The target was an NAD(P)-binding domain-containing protein from Veillonella: MYKYITILGAAGQIAQRLTATLLTYTDMHITLYGRQLSTRIHPEILEHERITVIEGSFQSPKKLEEAVKNTEVVFLSAMETGSDMAAIVKALARQNIRRIIGLSMAGLSGEFPTALEKFTFDSLPISYVQGERQARNVLRESNLNYTILRLPWLYNDMENTNYELIPEGAPFNDAQVTREAVVKAVYDILHVEDETPFSRASIGVGEPGTHYDKPSFL

The binder started as this miniprotein: MFEELFKEFFKEFRKRPGGDNEEEFKEFFEEFFEEKGIDDEDLYEKYYKKFKLFFLVEKMNDLDDLLDFF

Predicted starting complex, target first:
Amino acid sequence: MYKYITILGAAGQIAQRLTATLLTYTDMHITLYGRQLSTRIHPEILEHERITVIEGSFQSPKKLEEAVKNTEVVFLSAMETGSDMAAIVKALARQNIRRIIGLSMAGLSGEFPTALEKFTFDSLPISYVQGERQARNVLRESNLNYTILRLPWLYNDMENTNYELIPEGAPFNDAQVTREAVVKAVYDILHVEDETPFSRASIGVGEPGTHYDKPSFL
Amino acid sequence: MFEELFKEFFKEFRKRPGGDNEEEFKEFFEEFFEEKGIDDEDLYEKYYKKFKLFFLVEKMNDLDDLLDFF
């Protein structure tokens, strides 16, 4: 299906797992974009024949445009700020790239149960939450064909790739999900026969059965 | 077959001490695939390269966790 993908925030834990997954199961060419990639991603991955590396920030418009030029889909591993998202939207628009899958935090719309909501927002810096909300709003207001994946608390477990999708407006009762399961969800969305359910959509990704007041590992 | 071997391999590899050691990864990979009776050299090298990608990602994630304070 897609042959070219650009991964923004490429040194992140989900982004690196997605990179290994795409190199393993597909013939895709991958552009990795982010800061300090040479110290955060292993050289053998950076030097892979299907990998292109461009180092820059989201406030480096020429580099960002170069990173998304001629790509078919963009994966954004984290929403940083409204300003960063505005730069991303502008770069994609200038390069005529419309498809983006972006990771966001769940809970920004009151969808968590009371106890999980309290634990989550008591645990996070206000500036982080506001940045996530502003970036989400910028993306939603753009003309991009976005898919926002709303994530609860993350942990790592290679043996657990179970996930469920939670429609916008539905209660988000899952307290947690593995980064491996998020990668599987992203991989699955990249390979759907019909993208219509994911076009301009906000979708929760959670681990089934994790209806806890707080993540089990905290 | 790949997926099943992948899951079993990393489940067993993670039980071993020194999990970020590339020499330990290579030794266990050889032991694991010898035990499975896979002696096709091309398939062996293809799987080794692919399994190694995930090992390298986990190794860098452990380092990133140590440096991730903000």

Every structure and outcome here came from computed predictions, not from measurements.

We began with F54I, in the binder's third helix, where Phe54 rested against the target's Ala20, Thr21 and Thr24. The variant's predicted affinity, compared with that of the starting design, was far lower. It could not be placed on the target with confidence, perhaps because a shorter, branched isoleucine could not cover the surface that the flat ring had covered. Phe54 stayed.

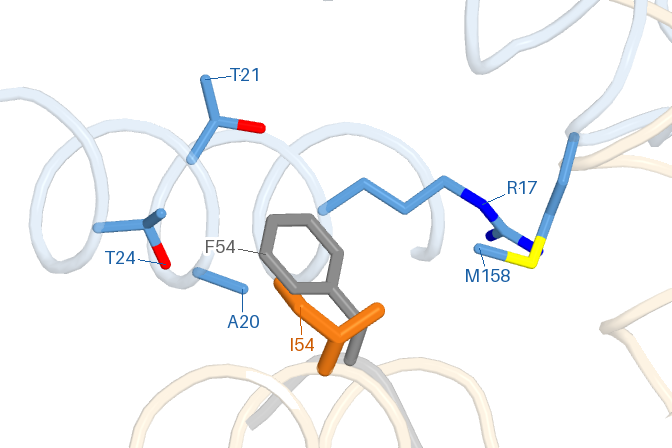
F54I laid onto the earlier pose, with the old side chain gray, the new one orange, and target residues including Ala20, Thr21 and Thr24 blue. Here and below, any dashes link polar atoms that lie close in one sampled model; the text counts only contacts that most of the models share.

The next step combined F6W, K50L, L56P and D64E. On the target, Phe6 had touched Met158, Lys50 had hydrogen-bonded to the backbone of Thr24, Leu56 had lain against His42 and Glu44, and Asp64 had grazed Arg40. The changes yielded a binder predicted to grip far less firmly than the running best. No reliable pose emerged. Proline within a helix was a natural suspect, though the other changes could have contributed. All were dropped.

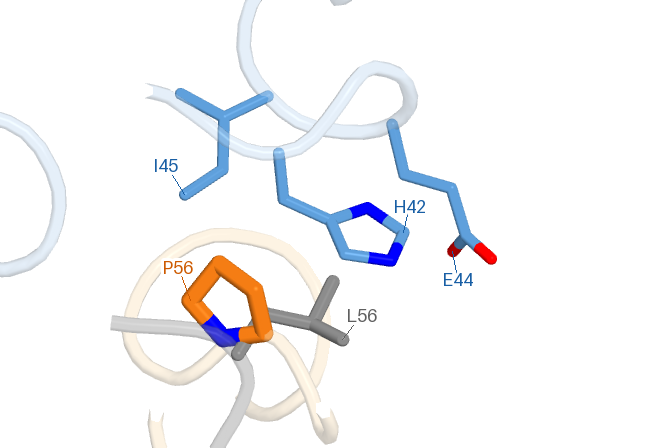
L56P laid onto the earlier pose, beside the target's His42, Glu44 and Ile45.

Then came F69P, in the binder's tail, where Phe69 had no lasting contact with the target. Given this change, the binder was expected to bind better, and it became the running best. Pro69 had no lasting contact either, so the contacts did not explain the gain. Proline restricts the backbone and may have steadied the tail.

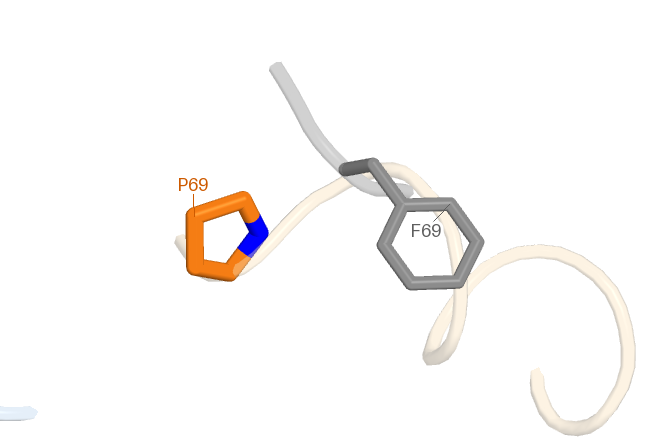
F69P, with the old binder laid onto the new pose and no target residue near enough to draw.

We moved on to K11R, N61E and L66N. Lys11 had touched the target's Glu159 and Asn61 its Gln13, while Leu66 had no regular partner. Taken together, the changes appeared neutral for predicted binding and were not kept. Arg11 added a salt bridge to Glu159, Glu61 formed one with the target's Arg17, and the binder's Pro69 reached target Tyr128. But the binder's Val57 and Glu58 lost Arg17, and Glu58 also left target Met158, so gains and losses may have cancelled.

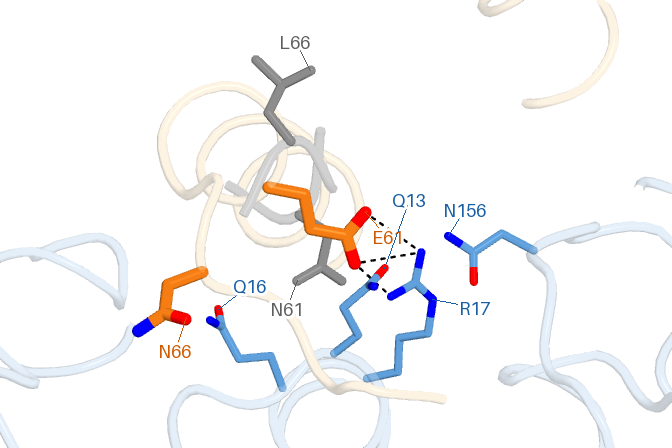
N61E and L66N, with the target's Gln13, Gln16, Arg17 and Asn156.

L56N changed only the leucine that lay against the target's His42 and Glu44. The variant's computed affinity, compared with that of the running best, was far lower, and no dependable pose was found. Asparagine is close to leucine in size but polar and less suited to a helix, so this position seemed to need nonpolar packing, helix stability or both. Leu56 remained.

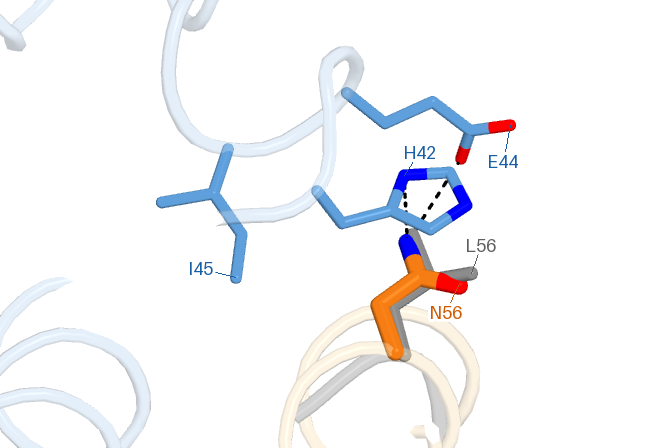
L56N beside the target's His42, Glu44 and Ile45.

The following step brought K11R, G18N, L66N and F70K. Lys11 touched the target's Glu159, Gly18 and Leu66 had no persistent contacts, and Phe70 leaned on the target's Leu124, Tyr128 and Trp153. The set yielded a binder predicted to grip more firmly, and all of it was carried forward.

Arg11 again bridged to Glu159, while Asn18 and Asn66 found no steady partners. Lys70 lay along the target's Leu103, Ser104, Leu151 and Leu154, hydrogen-bonded to its Tyr128, formed a salt bridge with its Glu132, and made a backbone-to-backbone hydrogen bond with its Ile14. The binder's Asp65 lost a hydrogen bond to target Gln13. Lysine, a nonpolar stalk with a charged tip, plausibly suited this mixed site, although it was not tested alone.

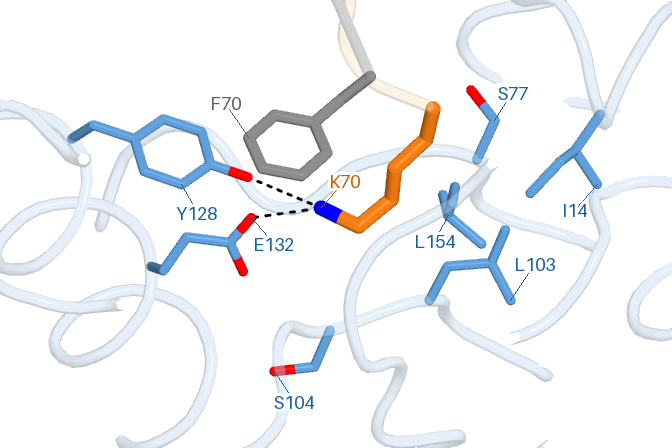
F70K among target residues including Ile14, Leu103, Tyr128 and Glu132.

R16N altered a binder loop residue that had no stable contact with the target. Given this change, the binder was expected to bind about as well as the running best. Asn16 also went without a partner, which probably explained the indifference, and Arg16 was retained.

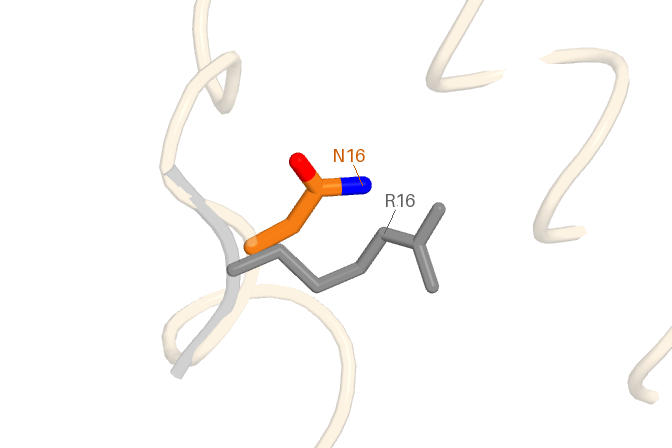
R16N, with no target residue close enough to draw.

Next were F10I, E22D and V57K. Phe10 had rested on the target's Met158, Glu22 had sat near its like-charged Glu44, and Val57 had touched its Gln16 and Arg17. Taken together, the changes appeared to strongly disfavor predicted binding and were discarded. The binder took a different pose, with Ile10 off the target, Asp22 at the target's Phe217 and Leu218, and Lys57 on its Tyr128. A lysine beside Arg17 may have been repelled, but losing the Phe10 ring could also have mattered.

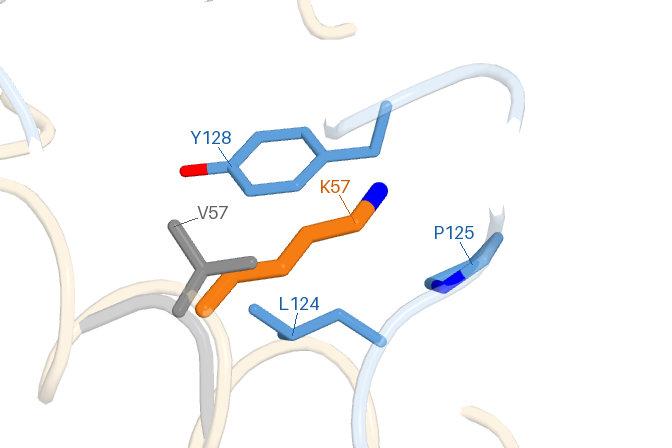
V57K, with the old binder laid onto the new pose, near the target's Leu124, Pro125 and Tyr128.

Another step joined K50L, F54I, K59S and K70I. Lys50 and Phe54 had held the target helix around Thr24, Lys59 had no steady partner, and Lys70 had bridged to the target's Glu132. The variant's modelled affinity was far below that of the running best, which stood. No trustworthy pose emerged. F54I had already been damaging alone and may have sufficed, while isoleucine at position 70 could not supply lysine's charge.

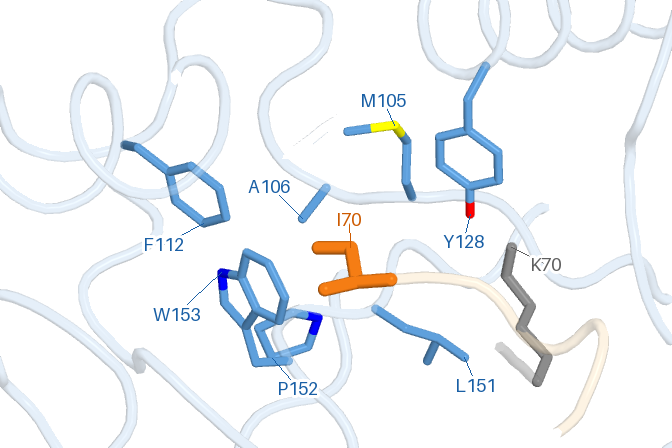
K70I laid onto the earlier pose, near target residues including Met105, Tyr128 and Trp153.

We then saw F10I, D64A and K70E. Phe10 had touched the target's Met158, Asp64 had brushed its Arg40, and Lys70 had paired with its Glu132. These changes yielded a binder predicted to grip far less firmly, and none was kept. Its position on the target was uncertain. A negative charge facing Glu132 was a plausible cause, though it could not be separated from the other changes.

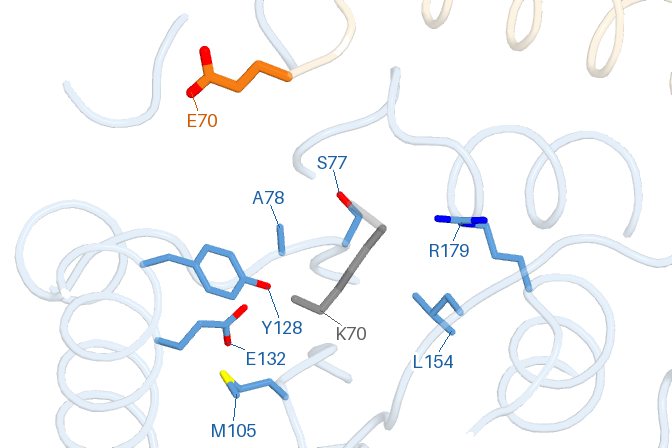
K70E laid onto the earlier pose, near target residues including Tyr128, Glu132 and Arg179.

E58L replaced a third-helix glutamate that formed a salt bridge with the target's Arg17 while sitting near its like-charged Glu180. Given this change, the binder was expected to bind far worse, so Glu58 stayed. Leu58 settled against the target's Met158, but that contact, and any relief from repulsion, apparently did not make up for leaving Arg17 without its acidic partner.

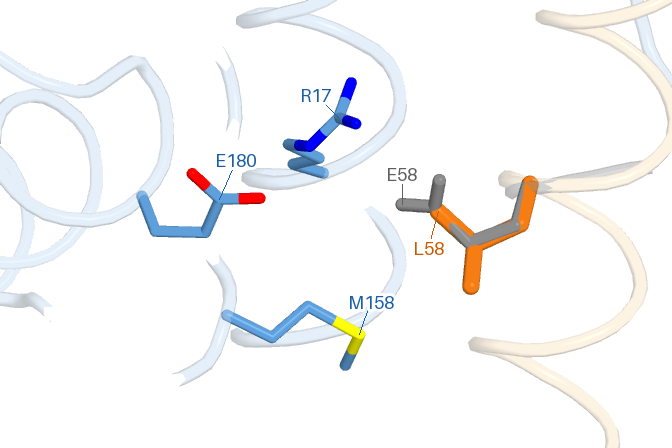
E58L with the target's Arg17, Met158 and Glu180.

The next step introduced E4K, N61E and L67K. Of the old residues, only Asn61 consistently touched the target, at Gln13. Taken together, the changes appeared to favor predicted binding, and the variant became the running best.

Glu61 kept Gln13 and added a salt bridge to the target's Arg17 and a hydrogen bond to its Asn156. Lys67 also reached Gln13, the binder's Asp68 met target Gly12, and Lys4 made no steady contact. As before, the binder's Val57 and Glu58 gave up Arg17. Since N61E had earlier been part of a neutral set, the gain may have depended on the added hydrogen bond or the tail's new contacts.

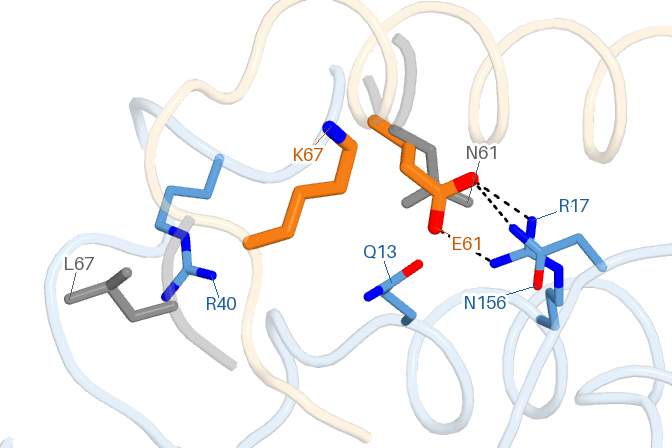
N61E and L67K, with the target's Gln13, Arg17, Arg40 and Asn156.

K46D reversed a charge in the binder's third helix, where Lys46 had no sustained target contact. The variant's predicted affinity, compared with that of the running best, was higher, and the change was carried forward. Asp46 had no sustained contact either, leaving the gain unexplained by the interface. An effect on overall charge or on the helix itself was possible.

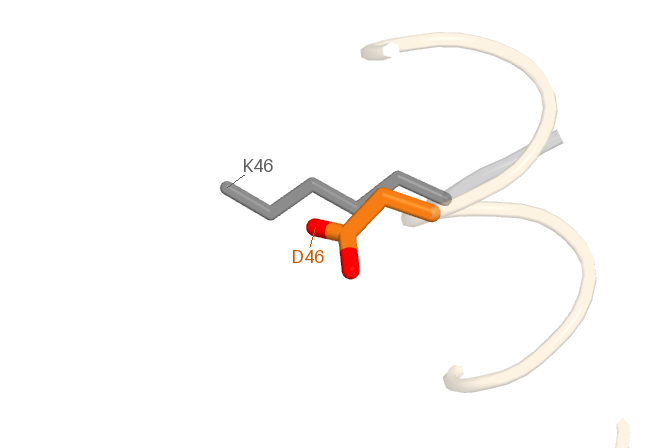
K46D, with no target residue within drawing distance.

M60L changed a methionine that stretched across the target's Arg40, Ile41 and His42. It yielded a binder predicted to grip less firmly, and Met60 was retained. The pose shifted, bringing Leu60 to the target's Gln16. The binder's Lys52, Val57 and Glu58 gained packing, but its Glu61 and Lys67 left target Gln13, and its Asp64 lost a salt bridge to Arg40. Methionine's flexible length probably reached a surface that branched leucine could not.

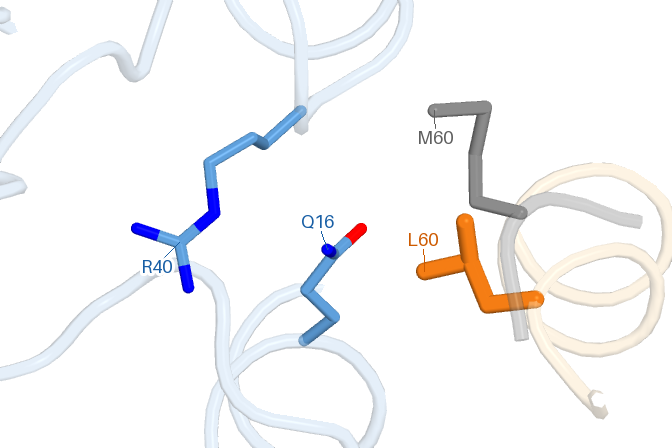
M60L, with the old binder laid onto the new pose, beside the target's Gln16 and Arg40.

Then came K50Y, V57H, K67Y and D68E. Lys50, Val57 and Lys67 had touched the target's Thr24, Gln16 and Gln13, respectively. Asp68 had met its Gly12, with a backbone hydrogen bond to Gln13 and a salt bridge to its Arg40. Given these changes, the binder was expected to bind far worse, and they were dropped. No convincing pose was found. Every replacement was bulkier, so crowding was possible, but no single change could be blamed.

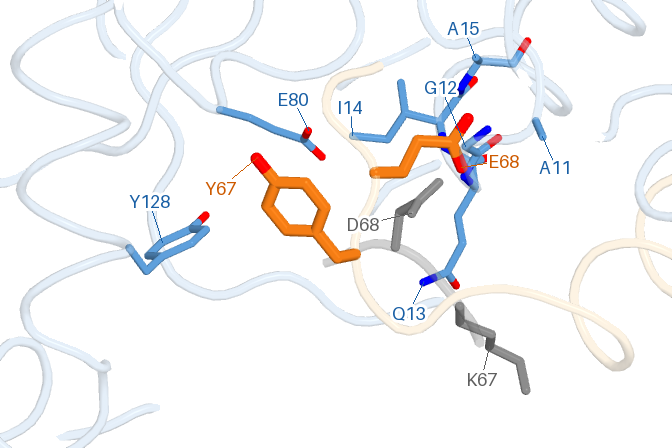
K67Y and D68E laid onto the earlier pose, near target residues including Gly12, Gln13 and Ile14.

E61W, K67H and K70W followed. Glu61 had engaged the target's Gln13, Arg17 and Asn156, Lys67 its Gln13, and Lys70 the site around its Glu132. Taken together, the changes appeared to strongly disfavor computed binding, and the running best stood. In a shifted pose, Trp61 lay on the target's Gly12 and Gln13 and Trp70 on its Met105 and Tyr128, while His67 had no steady partner. The binder's Asp64 and Asp68 lost their bridges to target Arg40. Aromatic packing seemed a poor substitute for the charge pairs.

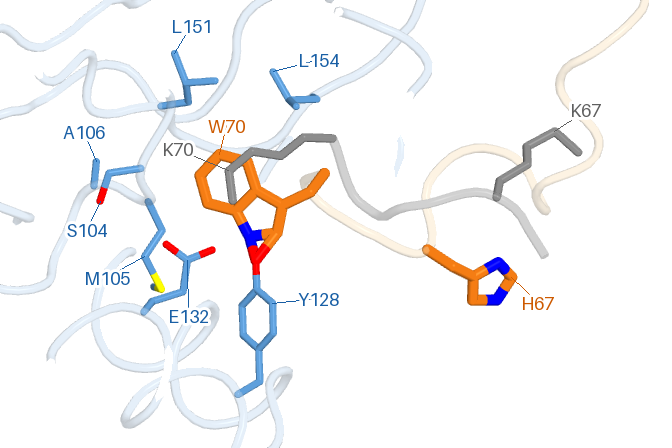
K70W and K67H, with target residues including Met105, Tyr128 and Glu132.

We returned to E58L, with Glu58 now merely sitting near the target's like-charged Glu180. The variant's predicted affinity was about the same as that of the running best, and the change was not kept. Leu58 again touched the target's Met158. The once costly change was now tolerated, probably because the binder's Glu61 had taken over the salt bridge to target Arg17.

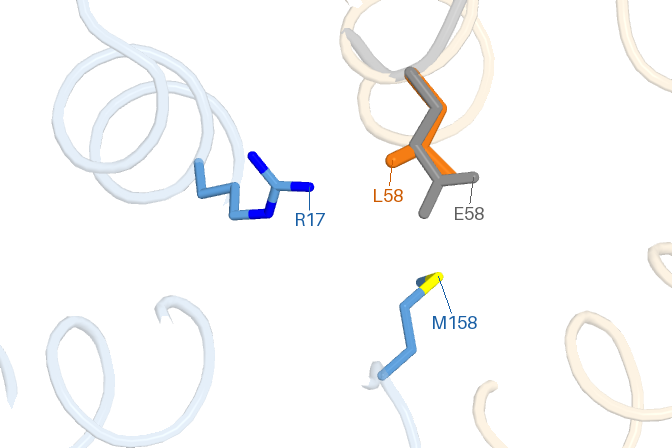
E58L beside the target's Arg17 and Met158.

The best design overall carried E4K, K11R, G18N, K46D, N61E, L66N, L67K, F69P and F70K. It had a confidently modelled interface and was predicted to bind far better than the start.

Its sequence was: MFEKLFKEFFREFRKRPNGDNEEEFKEFFEEFFEEKGIDDEDLYEDYYKKFKLFFLVEKMEDLDDNKDPK

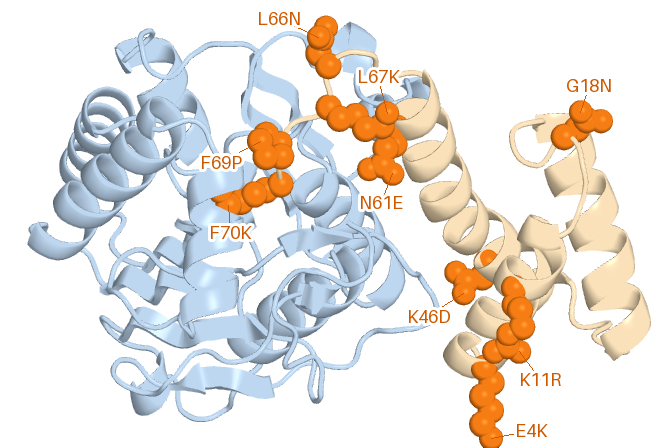
The whole final complex, with the target pale blue, the binder pale orange, and side chains that differ from the start as orange spheres.

So what did this target want? The predictions favored a nonpolar face on the binder's third helix: an aromatic Phe54 on the target's Ala20, Thr21 and Thr24, Leu56 against its His42 and Glu44, and a flexible Met60 across its Arg40 to His42. The first helix added Phe6 and Phe10 on target Met158, and Arg11 and Arg14 opposite target Glu159, though none of these was tested alone.

They also favored matched charges: an acid at binder position 58 or 61 for the target's Arg17, Asp64 and Asp68 for its Arg40, and a terminal Lys70 reaching past the target's leucines to its Glu132. They argued against isoleucine at 54, asparagine at 56, leucine at 60, and leaving Arg17 unpaired. Less certainly, since these changes came in groups, they disfavored proline in the third helix, larger polar residues at 57, and removing the positive charge at 70.